Side-chain substitutions in a nanobody against a DUF4399 domain-containing protein

The site on this DUF4399 domain-containing protein from Betaproteobacteria poses a mixed chemical problem. Its strands expose serine and threonine hydroxyls beside charged groups, while nearby loops present proline, alanine and valine. A binder has to cover the nonpolar surface without leaving polar groups unpaired. All structures and effects described here were computed, not measured.

Target sequence: MKLLKHLLICFSLAIPTSSALAADAAADGSITITSPADGVVLKSAMGNKVDFDVHLSAKDNHVHIYVDNQKPIVYQDVGRCPCSVDLPDLTPGKHTIAVKEATSSHALTGIQSIVTVTVK

Starting nanobody: QVQLVETGGGLVQAGGSLRLSCAASGNIYRILQMGWYRQAPGKQRELVAAISFFGRINYADSVQGRFTISRDNAKNAVYLQMNSLTPEDTAVYFCNAAARLAGRPRPTYHYWGQGTQVTVSS

Modelled complex:
Amino acid sequence: MKLLKHLLICFSLAIPTSSALAADAAADGSITITSPADGVVLKSAMGNKVDFDVHLSAKDNHVHIYVDNQKPIVYQDVGRCPCSVDLPDLTPGKHTIAVKEATSSHALTGIQSIVTVTVK
Amino acid sequence: QVQLVETGGGLVQAGGSLRLSCAASGNIYRILQMGWYRQAPGKQRELVAAISFFGRINYADSVQGRFTISRDNAKNAVYLQMNSLTPEDTAVYFCNAAARLAGRPRPTYHYWGQGTQVTVSS
């Protein structure tokens, strides 16, 4: 259901809103990481992959794949997801793996999925 | 919609085994992941095991080596063989599926079963 940006106060006078829901692009888009599962312990530093599915919010969008907020892997072939993409080697310890939607100009849209893993 | 039905829970003595089953039904285009989560009283729900569309399996560290997840794609079903059970495995076990519905293109959604109680006595 909608929400209210709420501006309005004022008095509320009134408000409006309206479809402030233009900011709800997430209603039509989604990203889901399906492996690794959030919170798991990975047994190897090498050979890890991220499996994910994407429903883009706009046709020309693509995804960025991040490990620990380092420079992303830019991955554009998402029309054939479910996808599986090789990750760089992971040092022992805790890591985040994120798949985030980006526009053709590489601006992040806010549609994303993030998991945390631990490498032994 | 998608419905998940769990079976196989119950009471078992420590050291014993149980096998949980879960089948997904409904207007499904594609199952992207199925798995098992559990929740003990006073604790947060936690992953037990999951299997992705590509067959990649993840286990919680606490069950690795004792539990085995498997699936039957023709039945949209997932199974959890639980061996060497201990009282710490006592929880409600929930089936989860990440799936797309059939019809027009739609996002992947997560669906949950009602849960099945597993109780391991000393």

Numbering is sequential along each chain and follows no antibody scheme. In the starting design, the first baseline, CDR2 reached from target Pro82 across Asp51 to Ala37. CDR1 touched target Thr34, Asp53 and Pro82, while CDR3 met Ser30, Thr32, Asp53 and His55.

1. P107F, in CDR3, lowered predicted affinity. Pro107 had rested against target Ser30 and His55, whereas the phenylalanine met target Gln112 in a different binding pose. The large ring may have been hard to accommodate where the compact proline sat.

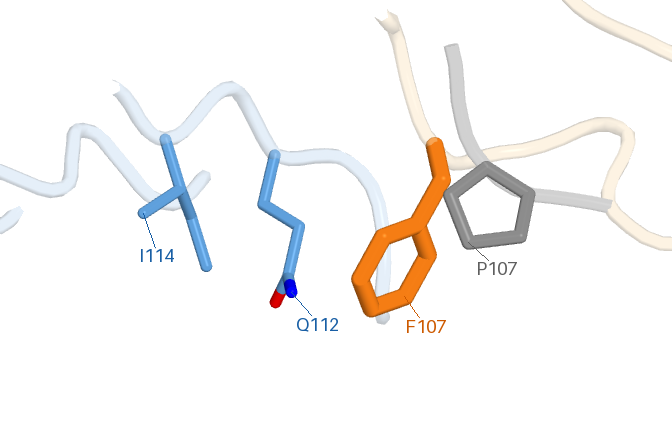
P107F near target Gln112 and Ile114, with the old binder overlaid on the new pose; close-ups show the old side chain gray, the new one orange and target residues blue. These views use one predicted model apiece and draw its polar contacts as dashes; some don't hold up in repeat predictions, and the text doesn't count them.

2. With F54S, in CDR2, the modelled interface deteriorated sharply. Phe54 had covered target Asp51, Pro82, Cys83 and Ser84. Serine kept no stable contact and the pose changed, suggesting that the broad aromatic surface helped anchor the nanobody.

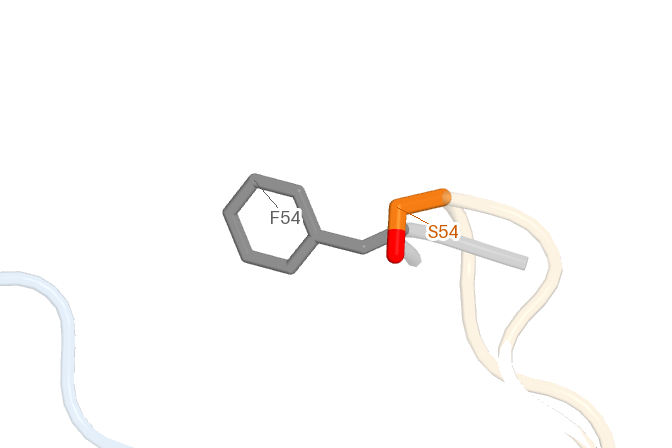
F54S with the old binder overlaid on the new pose and no target residue close enough to draw.

3. The CDR3 variant P107L underperformed in silico. Leucine lay against target Ala26 instead of Ser30 and His55. Binder Arg106 now leaned on His55, but binder Thr108 lost its hydrogen bond to target Asp53. Proline restricts the backbone, so replacing it may have loosened the loop.

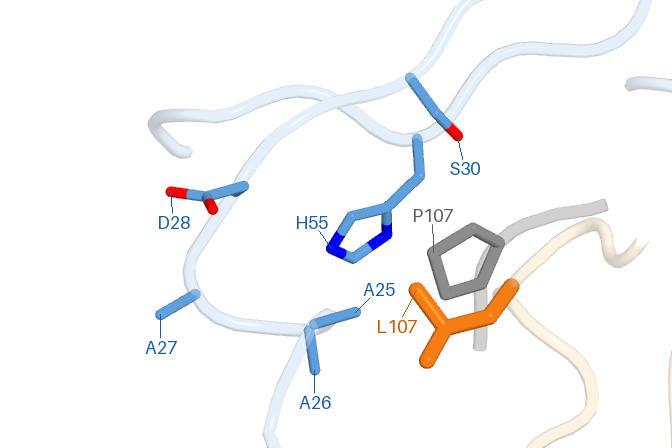
P107L with target Ala25 to Asp28, Ser30 and His55.

4. F53N, in CDR2, gave much lower predicted affinity. Phe53 had lain against target Pro82, a favorable pairing of aromatic and proline rings. The asparagine variant could not be placed reliably, so the loss of that pairing was only a likely explanation.

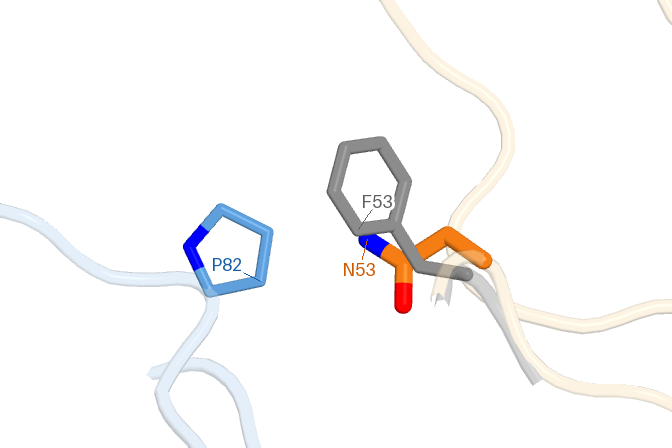
F53N beside target Pro82, with the variant overlaid on the earlier pose.

5. N58Y, also in CDR2, underperformed badly in silico. Asn58 had hydrogen-bonded to target Ser35 and the Ala37 backbone while nestling against Pro36, Ala37 and Val40. Tyrosine yielded no dependable pose, probably because it could not reproduce those short-range bonds in so little space.

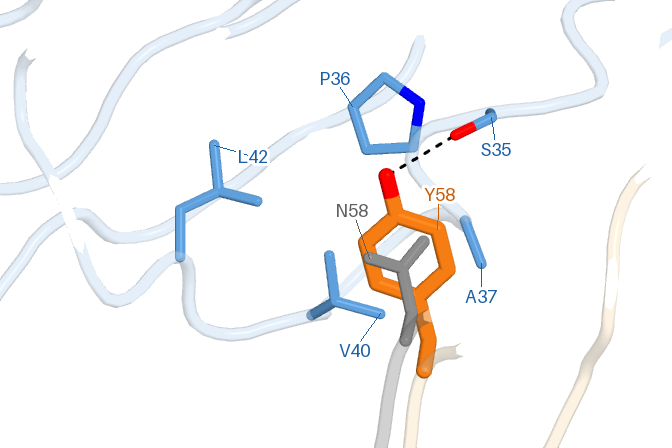
N58Y with target Ser35, Pro36, Ala37, Val40 and Leu42.

6. After A102P, in CDR3, the modelled interface deteriorated. Neither residue held a lasting target contact. Binder Arg100 gained a hydrogen bond to the target Cys81 backbone and binder Pro105 met target His55, but these gains did not explain the decline. Proline may have imposed an unhelpful loop shape.

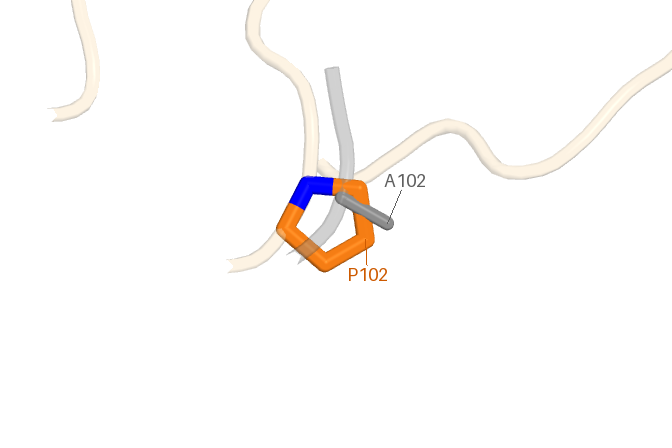
A102P, with no target residue close enough to draw.

7. Predicted affinity was far lower with R30D, in CDR1. Arg30 had lain against target Pro82, and the aspartate variant had no trustworthy pose. The substitution both shortened the side chain and reversed its charge, and either could have been responsible.

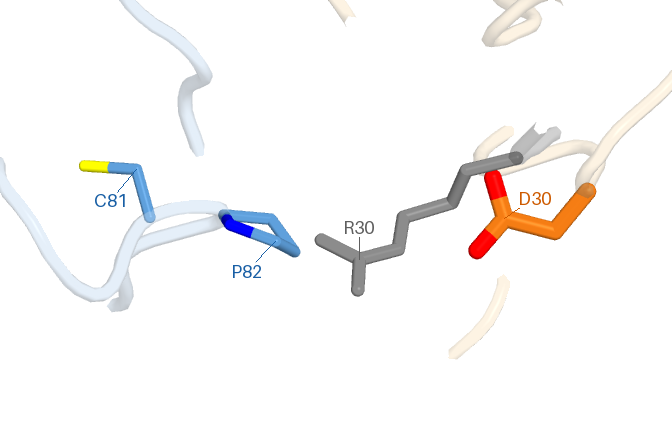
R30D near target Cys81 and Pro82.

8. N58V, in CDR2, made the modelled interface deteriorate severely. The pose became uncertain. Valine is close to asparagine in size, but its side chain cannot form hydrogen bonds. Taken with N58Y, this suggested that the spot beside target Ser35 and Ala37 needed polarity as well as compactness.

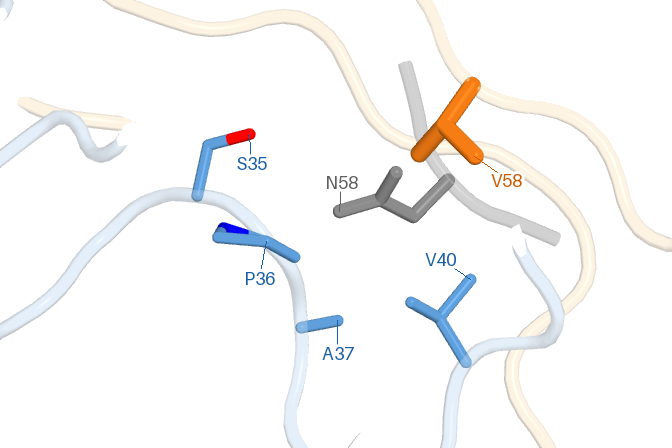
N58V with target Ser35, Pro36, Ala37 and Val40.

9. H110L, in CDR3, resulted in lower predicted affinity. His110 had only grazed target Thr32, and leucine made no persistent contact. The pose shifted, and binder Leu47 gained a contact with target Val40. The histidine may have mattered indirectly, by supporting the loop.

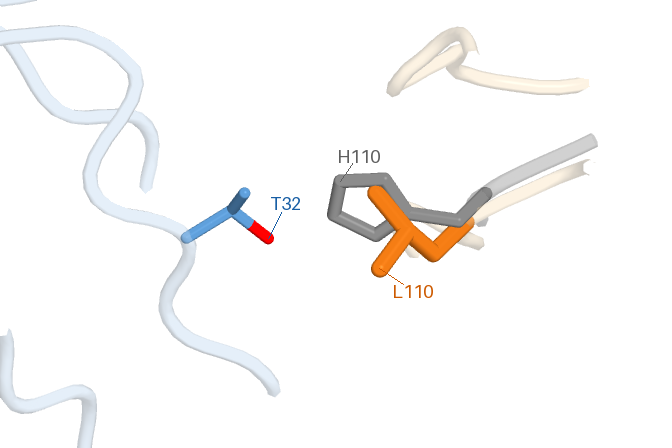
H110L near target Thr32.

10. P107Y, in CDR3, underperformed the baseline in silico. Like phenylalanine, tyrosine gave up target Ser30 and His55 and met Gln112 in another pose. Each replacement was both bulkier than proline and less restrictive of the backbone, so size and rigidity could not be separated.

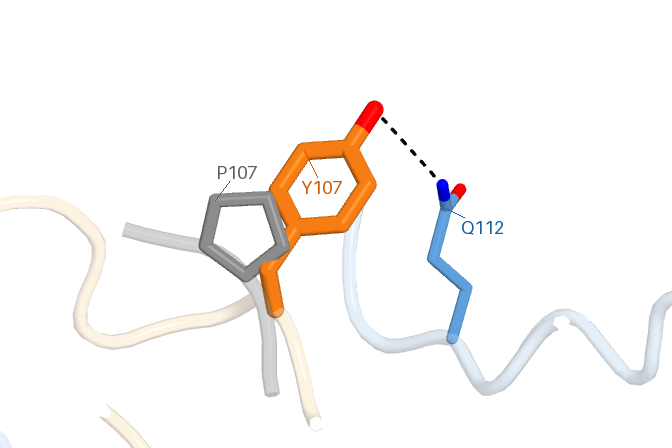
P107Y near target Gln112, with the old binder overlaid on the new pose.

11. S52Y, in CDR2, left predicted affinity much lower. Ser52 had fitted against target Thr34 and hydrogen-bonded to target Asp51. No convincing pose emerged with tyrosine, whose ring was probably too large for this close approach to the strands.

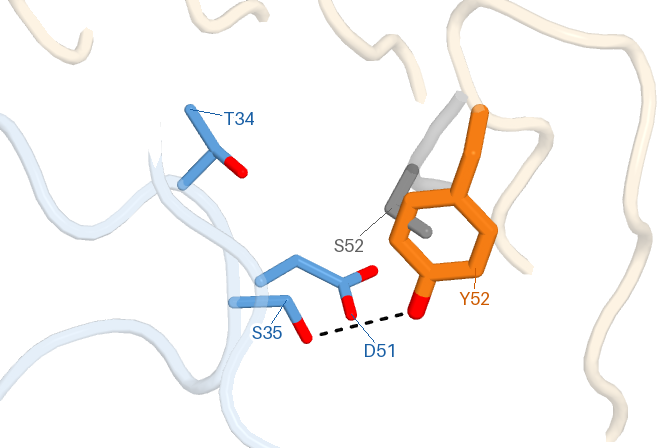
S52Y with target Thr34, Ser35 and Asp51.

12. With N58D, in CDR2, the modelled interface improved, and this variant became the baseline. Aspartate kept the hydrogen bonds to target Ser35 and the Ala37 backbone, along with the packing against Pro36, Ala37 and Val40. The unchanged contacts did not explain the gain, though a carboxylate may accept those bonds more strongly than an amide.

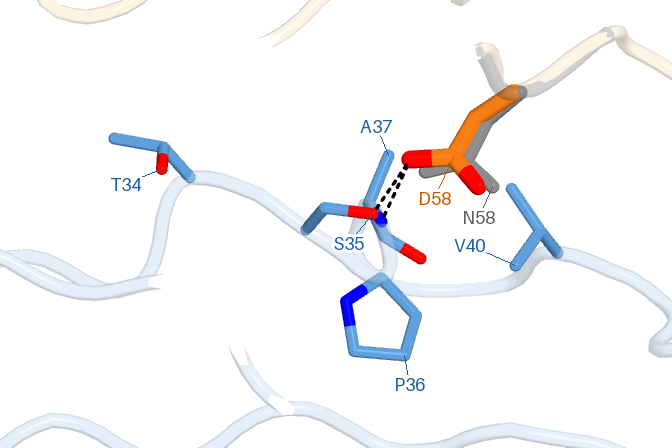
N58D with target Thr34 to Ala37 and Val40, the old binder overlaid on the new pose.

13. R106G, in CDR3, outperformed the N58D baseline in silico and was carried forward. Both arginine and glycine merely brushed target His55, so contacts offered no explanation. Glycine may have eased the turn before Pro107 or removed bulk that contributed little.

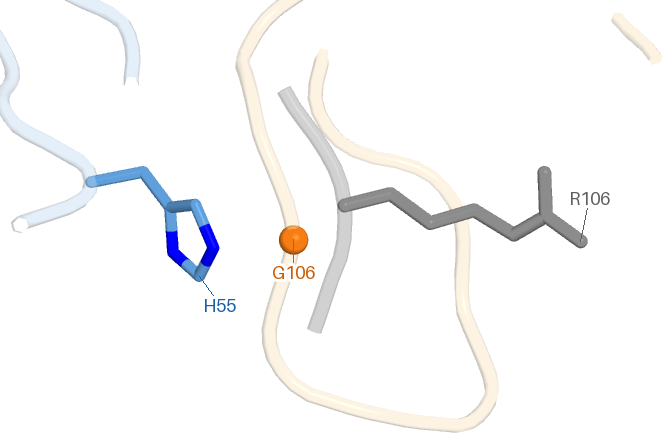
R106G near target His55.

14. Predicted affinity was much higher with S52N, in CDR2, which joined N58D and R106G in the baseline. Serine had hydrogen-bonded to target Asp51, while asparagine bonded to both Asp51 and Thr34. Its amide, able to donate and accept, apparently bridged the strands without tyrosine's bulk. Binder Thr108 also traded its bond with target Asp53 for a backbone hydrogen bond to target Ser30.

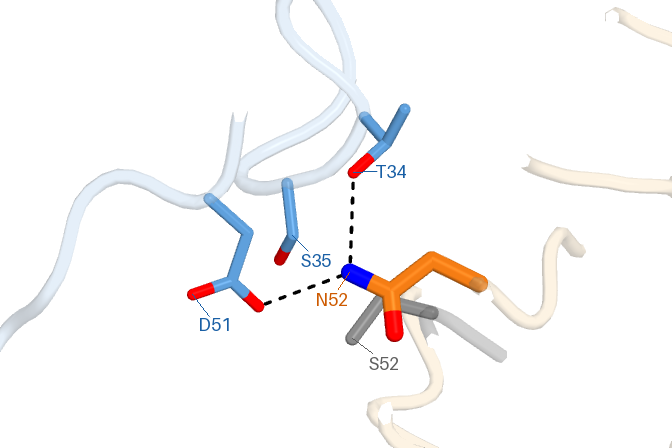
S52N with target Thr34, Ser35 and Asp51.

15. Q33R, in CDR1, left predicted affinity about the same and was not kept. Arginine still lay against target Thr34 but lacked glutamine's hydrogen bond to its backbone, and binder Arg56 lost contact with target Lys49. Neither interaction appeared essential in this background.

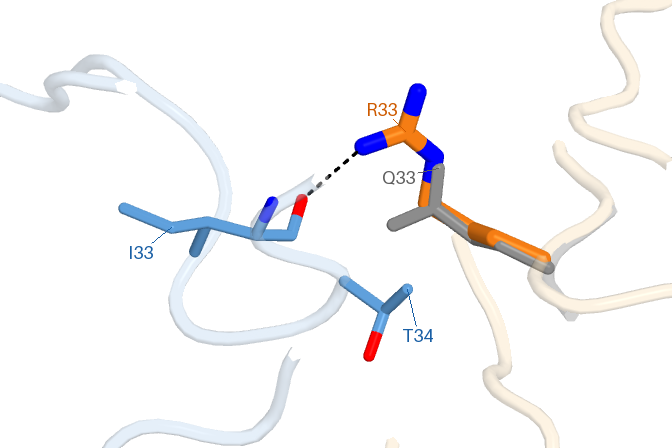
Q33R with target Ile33 and Thr34.

16. G106Y, in CDR3, caused the modelled interface to deteriorate. Tyrosine pressed against target His55, which glycine had hardly reached, yet the added contact did not pay off. Since glycine had also outperformed arginine, small size or backbone freedom seemed more valuable here.

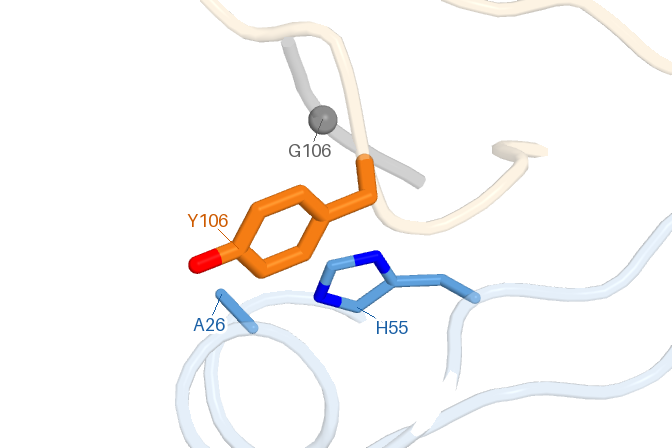
G106Y with target Ala26 and His55.

17. The CDR3 variant Y111K performed much like the baseline in silico and was not retained. Neither side chain engaged the target consistently. Binder Pro107 gained a contact with target Asp28 and binder Thr108 a hydrogen bond to target Thr32, without evident benefit.

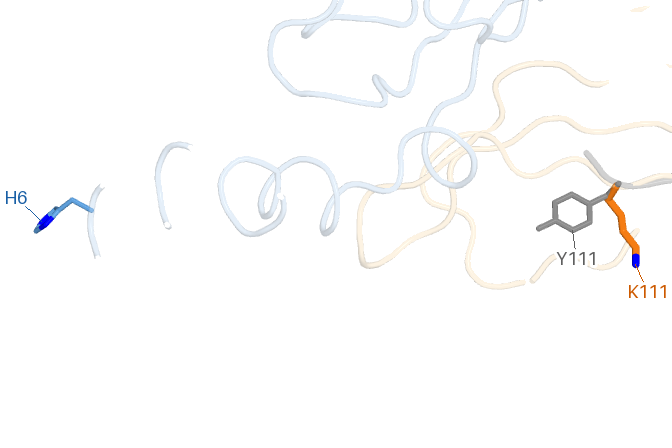
Y111K with target His6.

The best design combined N58D, R106G and S52N. Its interface was modelled with confidence, and its predicted affinity was far higher than that of the starting nanobody.

Final nanobody: QVQLVETGGGLVQAGGSLRLSCAASGNIYRILQMGWYRQAPGKQRELVAAINFFGRIDYADSVQGRFTISRDNAKNAVYLQMNSLTPEDTAVYFCNAAARLAGRPGPTYHYWGQGTQVTVSS

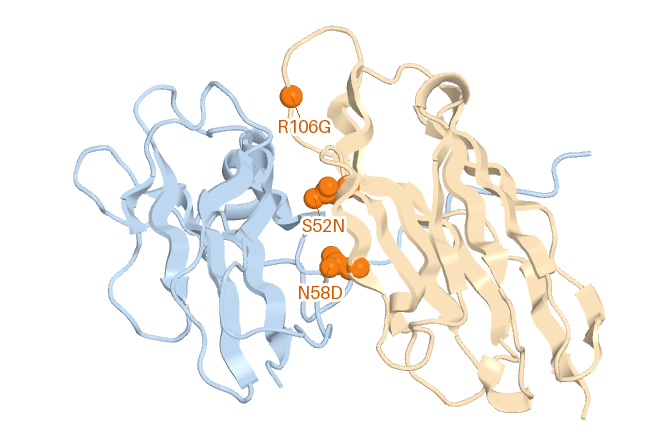
The final complex, with the target pale blue, the binder pale orange and the side chains that differ from the start as orange spheres.

Against this target, the predictions favored an interface built around CDR2. Short polar side chains suited two positions: binder Asn52, bridging target Thr34 and Asp51, and binder Asp58, bonding to target Ser35 and the Ala37 backbone. Around target Pro82, they favored keeping aromatic Phe53 and Phe54 and the long Arg30 of CDR1. In CDR3, they preferred glycine at 106 followed by proline at 107, beside target His55. Salt bridges from binder Arg56, Asp61 and Arg100 to target Asp51, Lys120 and Asp53, respectively, were present in both the starting and final models, but those binder positions were never varied.

The substitutions to avoid, by these predictions, were tyrosine at 52 or 58, valine at 58, small polar residues at 53 or 54, aspartate at 30, proline at 102, leucine at 110, and bulky side chains at 106 or 107.